# Reading a Designed Interface: A Helical Minibinder on the Sulfur Carrier Protein ThiS

The target was the sulfur carrier protein ThiS from *Psychromonas*, a small protein that carries sulfur during thiamine synthesis. The binder was a helical minibinder of 92 residues. All structures and binding outcomes described here were computed by a structure prediction model; none was measured in a laboratory.

Target sequence: MNVFVNEQTLEIAPDCNIEELLEALDKPLQGTAVAVNQNILSRSLWSDYSLQEGDHISLFQAIAGG

Starting design: SIKKLMEKIVEKILEMRGGLNSPDFLKEMKIFLKLAKKHPKILIKVFRKQLKKVIKSGDDNKEDYLYIVMALSKKVVSKKYAKKIDEVVANN

A model of the two together, with the target as the first chain:
Amino acid sequence: MNVFVNEQTLEIAPDCNIEELLEALDKPLQGTAVAVNQNILSRSLWSDYSLQEGDHISLFQAIAGG
Amino acid sequence: SIKKLMEKIVEKILEMRGGLNSPDFLKEMKIFLKLAKKHPKILIKVFRKQLKKVIKSGDDNKEDYLYIVMALSKKVVSKKYAKKIDEVVANN
């Protein structure tokens, strides 16, 4: 299925959650905030949110992750 | 003072719940980024104080918003100050 991460289209496996997405993108969890369709997703909910087709994910990185 | 103004704006943003498209968030964030661009040394002092306070509180919503403010501020300051923001986060 396809999602948008910081305006870039990505094809991901079904049943992927936000925590798994961050790990797959090699993004640090420290200093990162996540918004799904412009709504902040609390970090305590990252493993509970399964991505949906066409979701717009915004990653805000206060620390350089690469 | 500029430091107190920037602290007031950040604290207002940290209490918001309306998401990233809310008029209040967009308004306050626009003002804050103008000040951050003009006063990057003060910006760093504000972030050090606020991050310590937020982490001590254990409030995830405030922590998430603060990371957003920091990430957006990195886009309007020089690379030197963007690296200093990285150091603020890494030291906590």

In its modelled pose, the starting design laid its fourth helix across the target. Ile68 sat at the centre, touching the target's Ala33, Ile40 and Phe60, with Tyr65, Ala71 and Leu72 around it. Asp64 formed a salt bridge with the target's Arg43. Further along the helix, Tyr67, Met70 and Lys74 met the target's Ala62. A binder loop, through Leu20 and Asn21, reached the target's Gln38, while Asp86 and Val89 on the fifth helix covered the target's C-terminal tail near Ile63 and Ala64. Each mutant below is compared with the parent sequence, the best design up to that point.

## 1. Y65F and M70F

Both substitutions fell on helix 4. Tyr65 had rested against the target's Ile40, and Met70 against its Ala62. The double mutant was predicted to be destabilizing for binding, so the parent sequence stayed as it was. The model did not place the mutant reliably, which leaves its contacts unreadable. Phenylalanine is bulkier than methionine and may have fitted poorly beside Ala62, but the pair cannot be separated.

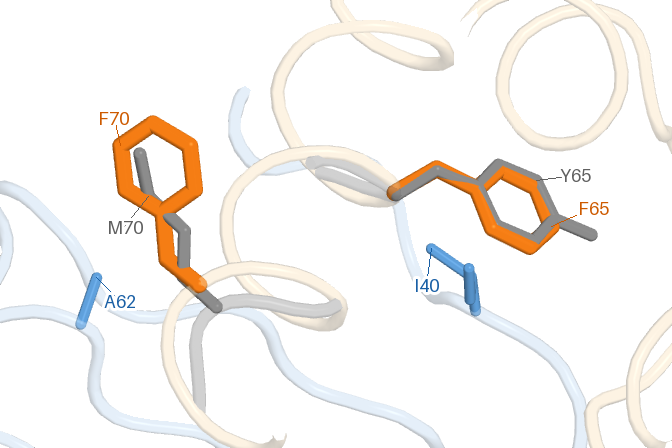
Close-up of Y65F and M70F, with the old side chains in gray, the new ones in orange, and the target's Ile40 and Ala62 in blue. In every panel, a dashed line is a polar contact in that particular model; the text counts only contacts that most of the models share.

## 2. M70E and L72W

Met70 was changed again, this time together with Leu72, which had packed against the target's Phe60 from the same helix. Predicted affinity went down by a large margin, and the mutant was not carried forward. Again no dependable pose emerged. A charge beside Ala62 and a much larger ring beside Phe60 are both plausible causes, and the result does not say which mattered more.

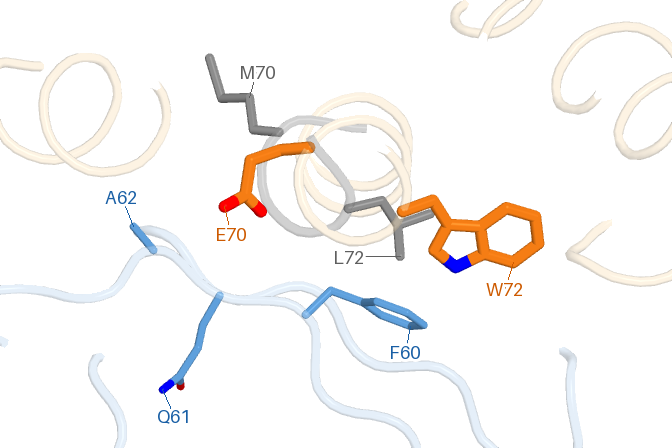
Close-up of M70E and L72W beside the target's Phe60, Gln61 and Ala62.

## 3. D86E

Asp86, on helix 5, had touched the target's Ile63 and Ala64, and its side chain had hydrogen-bonded to the backbone of Ala64. The substitution kept the negative charge and lengthened the side chain. Predicted binding improved relative to the parent sequence, and D86E was carried forward. Glu86 still covered Ile63 and Ala64, though without the hydrogen bond, while the binder's Lys74 gained one to the backbone of the target's Gln61. The longer side chain may have suited the tail better, but the contacts alone do not settle the matter.

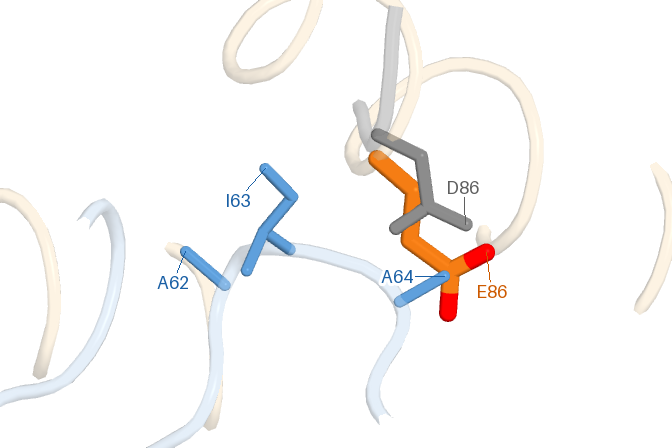
Close-up of D86E near the target's Ala62, Ile63 and Ala64.

## 4. N21D and K79P

Asn21 lay in the binder's loop against the target's Gln38. Lys79, on helix 5, had no lasting contact with the target. The double mutant was predicted to be neutral for binding, and the parent sequence was retained. Asp21 kept the contact with Gln38, and Pro79 stayed clear of the target. Asparagine and aspartate are nearly the same size, which probably explains why the loop contact survived.

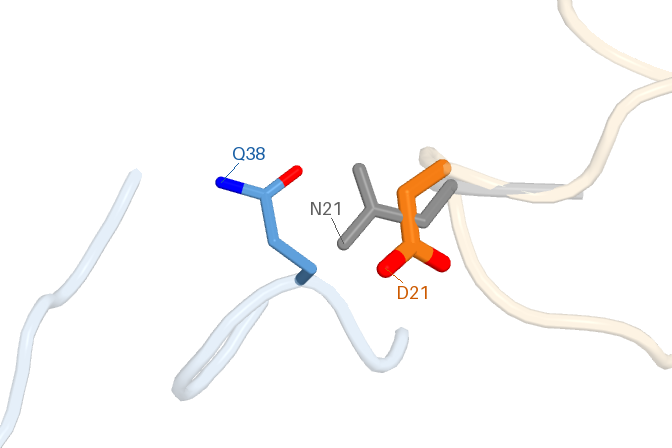
Close-up of N21D beside the target's Gln38.

## 5. I68W and E86L

Ile68 was the central residue of helix 4, in contact with the target's Ala33, Ile40 and Phe60. Glu86, gained in the third mutant, covered Ile63 and Ala64. With both replaced, predicted affinity went down steeply, and the parent sequence was kept. The model offered no pose firm enough to interpret. Tryptophan is far larger than isoleucine and may not have fitted among three target residues, although E86L was present too and its share is unknown.

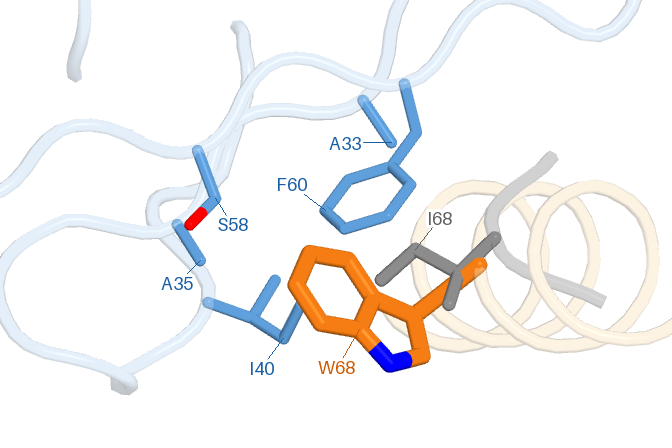
Close-up of I68W among the target's Ala33, Ala35, Ile40, Ser58 and Phe60.

## 6. E86A

Here Glu86 was changed alone, trading a long, charged side chain for a methyl group. Predicted binding was unchanged relative to the parent sequence, so Glu86 stayed. Ala86 still met the target's Ile63 and Ala64, and the binder's Lys74 gained a hydrogen bond to the backbone of Ile63. The negative charge therefore seems not to be essential at this position.

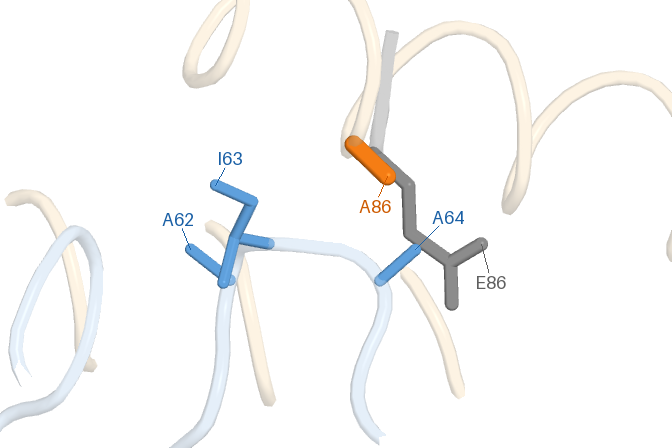
Close-up of E86A near the target's Ala62, Ile63 and Ala64.

## 7. G19P

Gly19 preceded Leu20 in the binder's loop and made only marginal contact with the target's Gln38. The mutant was predicted to be stabilizing for binding, and G19P joined the parent sequence. Pro19 now lay firmly against Gln38. Proline offers a side chain where glycine has none, and its stiffer backbone may also have helped to hold the loop in shape.

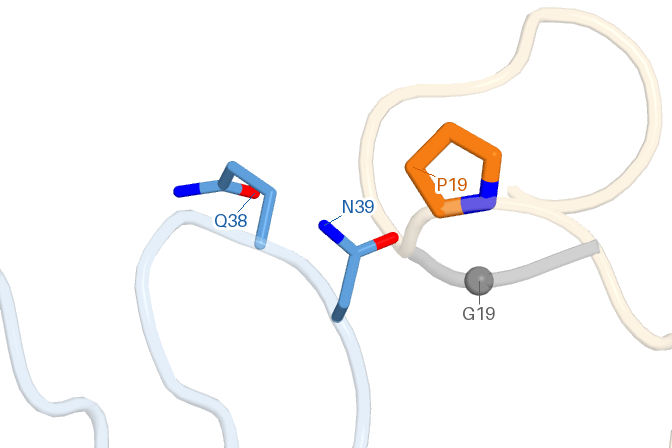
Close-up of G19P beside the target's Gln38 and Asn39.

## 8. A90E

Ala90, near the end of helix 5, made only slight contact with the target's Gln30 and Ile63. Predicted affinity stayed flat after the substitution, and alanine was retained. Glu90 did pack against Ile63, so the new side chain found a surface. A charged residue probably gains little from a greasy neighbour such as isoleucine.

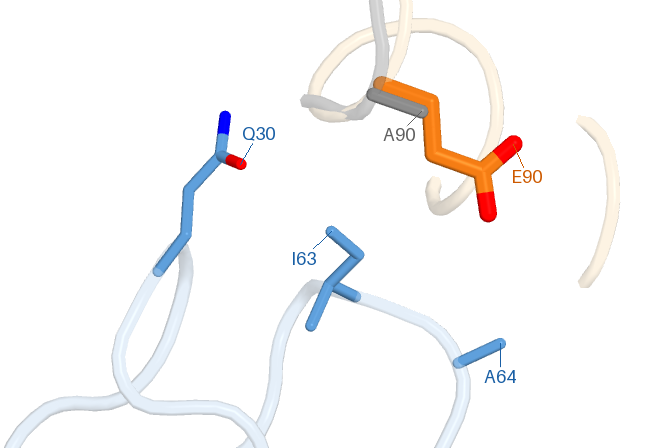
Close-up of A90E near the target's Gln30, Ile63 and Ala64.

## 9. K74V

Lys74, on helix 4, had touched the target's Ala62 while its side chain hydrogen-bonded to the backbone of Gln61. Predicted binding weakened relative to the parent sequence, and lysine was kept. Val74 still met Ala62 but, having no polar group, could not replace the hydrogen bond, which is the likeliest reason for the loss. The surroundings shifted as well: the binder's Tyr67 and Met70 lost Ala62, and Glu86 lost Ala64, while Tyr67 gained Arg43 and the binder's Ala82 and Lys83 gained Ala64.

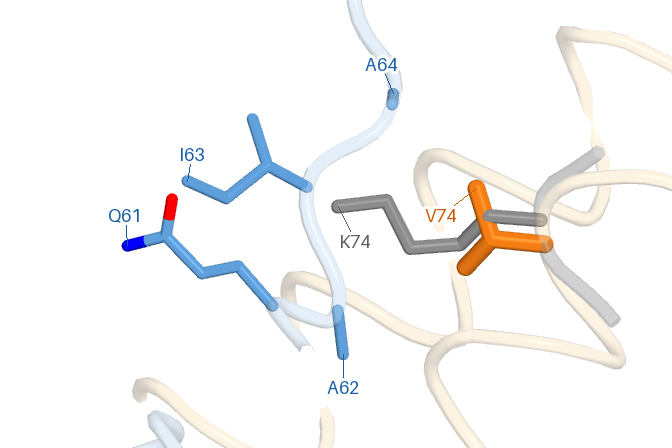
Close-up of K74V near the target's Gln61, Ala62, Ile63 and Ala64.

## 10. E63M and S73V

Glu63, on helix 4, came only loosely near the target's Arg43, and Ser73 had no steady contact with the target. The double mutant was predicted to be neutral for binding and was set aside. Neither new side chain made a steady contact, though the binder's Ala90 now packed against the target's Ile63. With so little contact at stake in either position, a flat result is unsurprising.

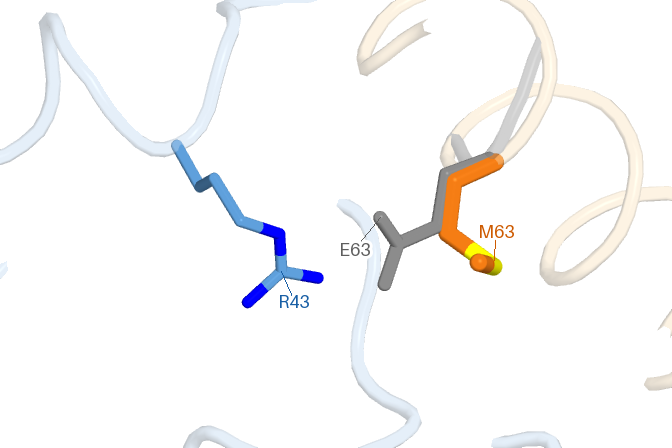
Close-up of E63M near the target's Arg43.

## 11. A71L

Ala71 sat on helix 4 against the target's Phe60 and Gln61. Enlarging it sent predicted affinity down by a large margin, and alanine stayed. Leu71 kept Phe60 but lost Gln61. Nearby, the binder's Met70 lost Ala62, Glu86 lost Ile63, and the hydrogen bond from Lys74 moved from the backbone of Gln61 to that of Ala62; Asp64 gained a contact with Ala33. The extra bulk probably crowded a close-fitting part of the interface.

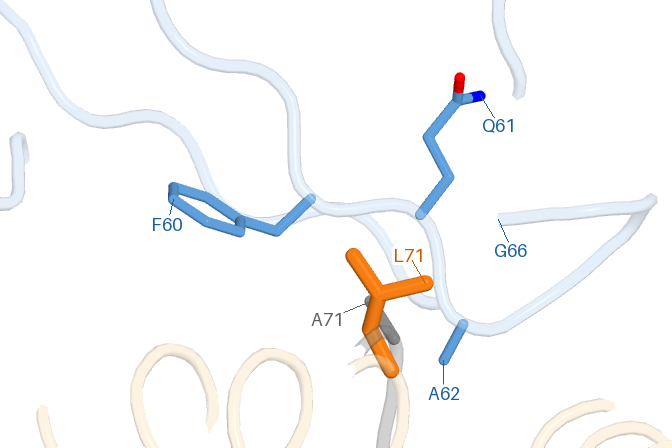
Close-up of A71L near the target's Phe60, Gln61, Ala62 and Gly66.

## 12. D64L

Asp64, on helix 4, had packed against the target's Ile40 and formed a salt bridge with Arg43. Predicted binding was unchanged relative to the parent sequence, and aspartate was retained. Leu64 lay against the target's Ala33, Ile40 and Arg43, while the binder's Asp60 and Glu63 each formed a salt bridge with Arg43. These neighbouring acids may have made up for the lost charge. Leu20 also gained a side-chain contact with Gln38.

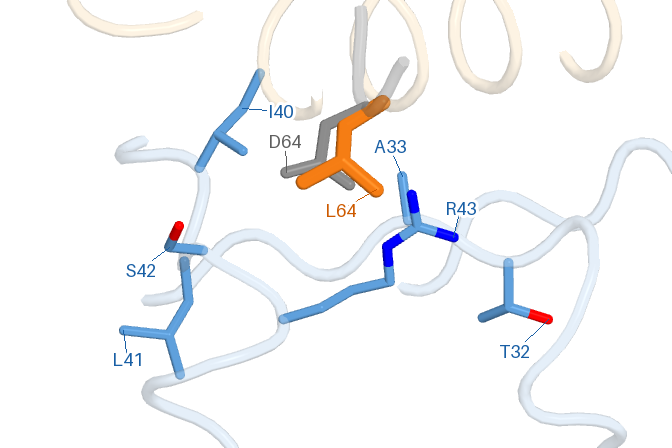
Close-up of D64L near the target's Thr32, Ala33, Ile40, Leu41, Ser42 and Arg43.

## 13. M70V

Met70 was replaced on its own, with a shorter side chain that was still nonpolar. The mutant was predicted to be neutral for binding, and methionine was kept. Val70 held the contact with the target's Ala62, and the binder's Leu20 again packed against Gln38. A small partner such as Ala62 probably asks for little more than a modest nonpolar side chain.

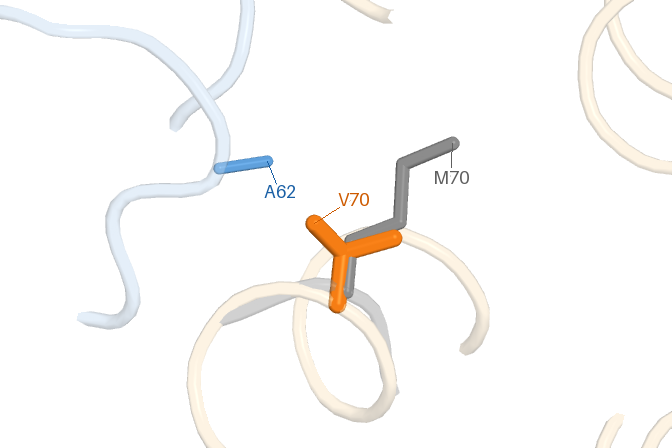
Close-up of M70V beside the target's Ala62.

## 14. D64T and A71I

This mutant paired Asp64, the partner of the target's Arg43 and Ile40, with Ala71, which faced Phe60 and Gln61. Predicted affinity went down, and neither substitution was kept. Thr64 touched Ala33 and Ile40 but lost the salt bridge, while Ile71 touched Phe60, Gln61 and Ala62. The binder's Asp60 gained hydrogen bonds to Ser44, and Lys74 gained one to the backbone of Ala62. Against this, Tyr67 and Met70 lost Ala62, and Ile68 lost Ile40. Crowding at position 71 would fit the earlier leucine result, but this pair does not prove it.

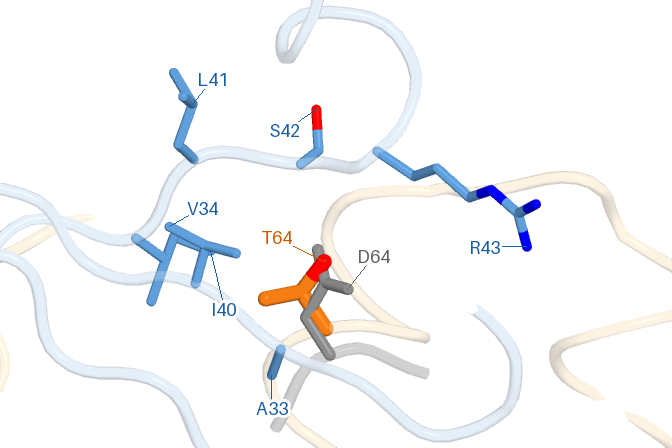
Close-up of D64T near the target's Ala33, Val34, Ile40, Leu41, Ser42 and Arg43.

## 15. D60E and D64A

Asp60, one turn before Asp64 on helix 4, had only skimmed the target's Ser42, Arg43 and Ser44. Asp64 still held Ile40 and the salt bridge with Arg43. Predicted binding improved relative to the parent sequence, and both substitutions were carried forward. Glu60 packed against Ser42 and Ser44 and hydrogen-bonded to Ser44 and to the backbone of Arg43 and Ser44. Ala64 kept Ile40, and the binder's Glu63 took up a salt bridge with Arg43. The longer reach of glutamate probably helped, though neither substitution was tested alone.

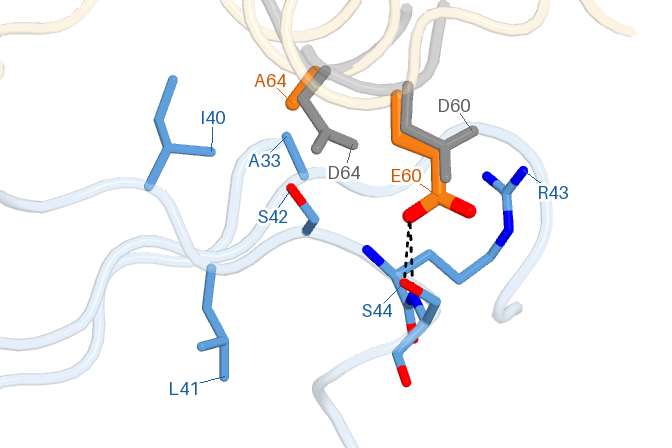
Close-up of D60E and D64A near the target's Ala33, Ile40, Leu41, Ser42, Arg43 and Ser44.

## 16. Y67W and M70Q

Tyr67 had covered the target's Gly31 and Ala62 from helix 4, with Met70 also on Ala62. The double mutant was predicted to be destabilizing for binding, and the parent sequence stood. Trp67 in fact touched more of the target, reaching Gly31, Thr32, Ala33 and Ala62, and Gln70 kept Ala62. The contacts therefore do not explain the loss.

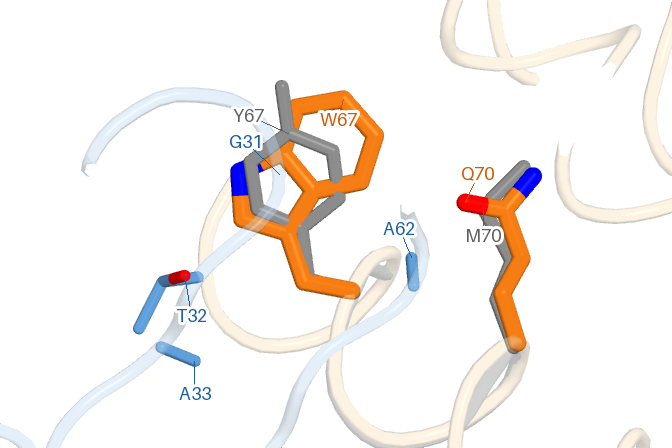
Close-up of Y67W and M70Q near the target's Gly31, Thr32, Ala33 and Ala62.

## 17. Y65F and L72I

Tyr65 had packed against the target's Ile40, and Leu72 against its Phe60. Predicted affinity stayed flat, and the original residues were retained. Phe65 and Ile72 kept the same partners. Both contacts are nonpolar, so losing a hydroxyl at one position and reshaping an aliphatic side chain at the other probably cost little.

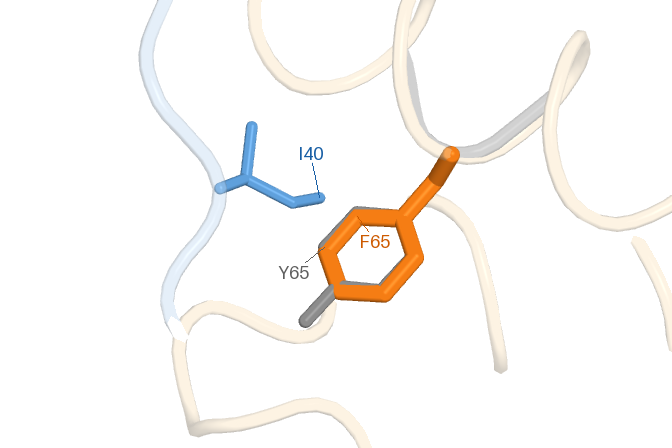
Close-up of Y65F beside the target's Ile40.

## 18. K74R and E86F

Lys74 had bonded to the backbone of the target's Gln61 and touched Ala62, while Glu86 covered Ile63 and Ala64. Predicted binding weakened relative to the parent sequence, and both residues were restored. Arg74 and Phe86 reproduced all of these contacts, yet the binder's Tyr67 and Val89 lost Ala62. The larger side chains may have disturbed their neighbours, but which one did so is unresolved.

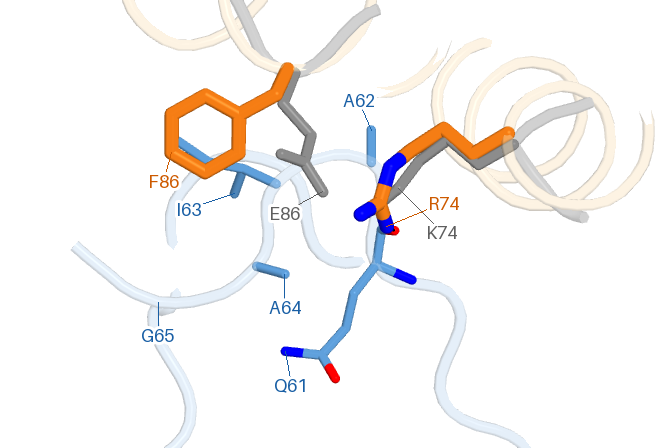
Close-up of K74R and E86F near the target's Gln61, Ala62, Ile63, Ala64 and Gly65.

## 19. L20K and I68L

Leu20, in the binder's loop, had packed against the target's Ile40 and Phe60 and shared a backbone-to-backbone hydrogen bond with Gln38. Ile68 touched Ala33, Ile40 and Phe60. The double mutant was predicted to be strongly destabilizing for binding, and the parent sequence was kept. Lys20 held the backbone bond, added another to Gln38 and touched Ala35, Gln38 and Phe60, but lost Ile40. Leu68 kept only Phe60. The binder's Ala64 also lost Ile40, and Glu60 and Glu63 lost their polar links to Arg43. Weaker nonpolar cover over Ile40 is a likely cause, shared in unknown proportion.

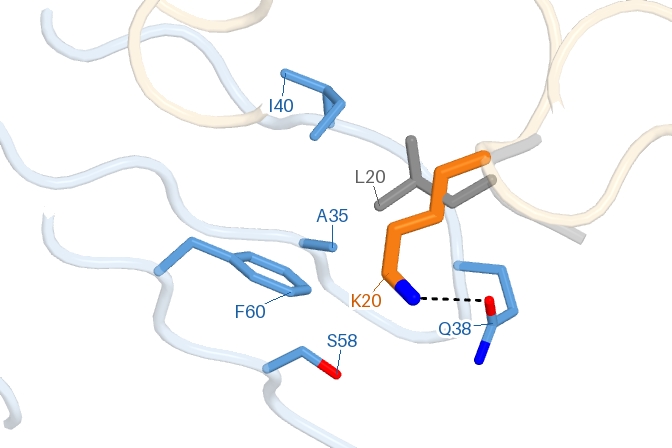
Close-up of L20K near the target's Ala35, Gln38, Ile40, Ser58 and Phe60.

## The final design

The best design was the parent sequence left by the fifteenth mutant, which combined G19P, D60E, D64A and D86E. Its binding was predicted to be far better than that of the starting design.

Final design: SIKKLMEKIVEKILEMRGPLNSPDFLKEMKIFLKLAKKHPKILIKVFRKQLKKVIKSGDENKEAYLYIVMALSKKVVSKKYAKKIEEVVANN

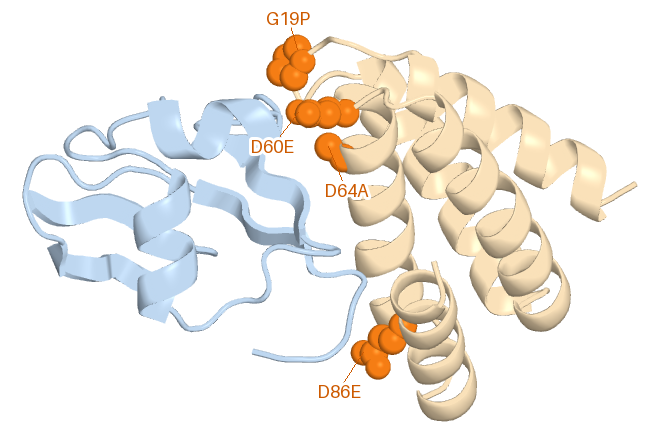
The whole final complex, with the target in pale blue, the binder in pale orange, and the side chains that differ from the start shown as orange spheres.

## What this target wants from a binder

The predictions favor a nonpolar core over the target's Ala33, Ile40 and Phe60, supplied by Leu20, Tyr65, Ile68 and Leu72. Phenylalanine at 65 and isoleucine at 72 were tolerated together. Every change at Ile68 accompanied a large predicted loss, but always alongside another substitution, so keeping isoleucine is prudent rather than proven.

Position 71 should stay small: leucine alone was costly, and isoleucine appeared in a losing pair. Position 74 favors lysine, which can touch Ala62 and hydrogen-bond to the target's backbone; valine alone was worse, and arginine was tried only in a losing pair. Position 70 accepted valine, while phenylalanine, glutamate and glutamine all occurred in losing pairs. Tryptophan at 67 did too, despite its added contacts.

Around Arg43 and Ser44, the predictions favor glutamate at 60 with alanine at 64, a benefit seen only for the two together. An acid at 64 looks dispensable, since leucine there was neutral. At the edges, proline at 19 helped against Gln38, and glutamate at 86 was preferred to aspartate, although alanine did as well as glutamate. Leucine and phenylalanine at 86 appeared only in losing pairs.

The broad advice is to keep the centre nonpolar and closely fitted, to place polar side chains where they can reach the target's backbone or Arg43, and to avoid adding bulk where the helix lies close. A longer list of contacts did not guarantee a better prediction.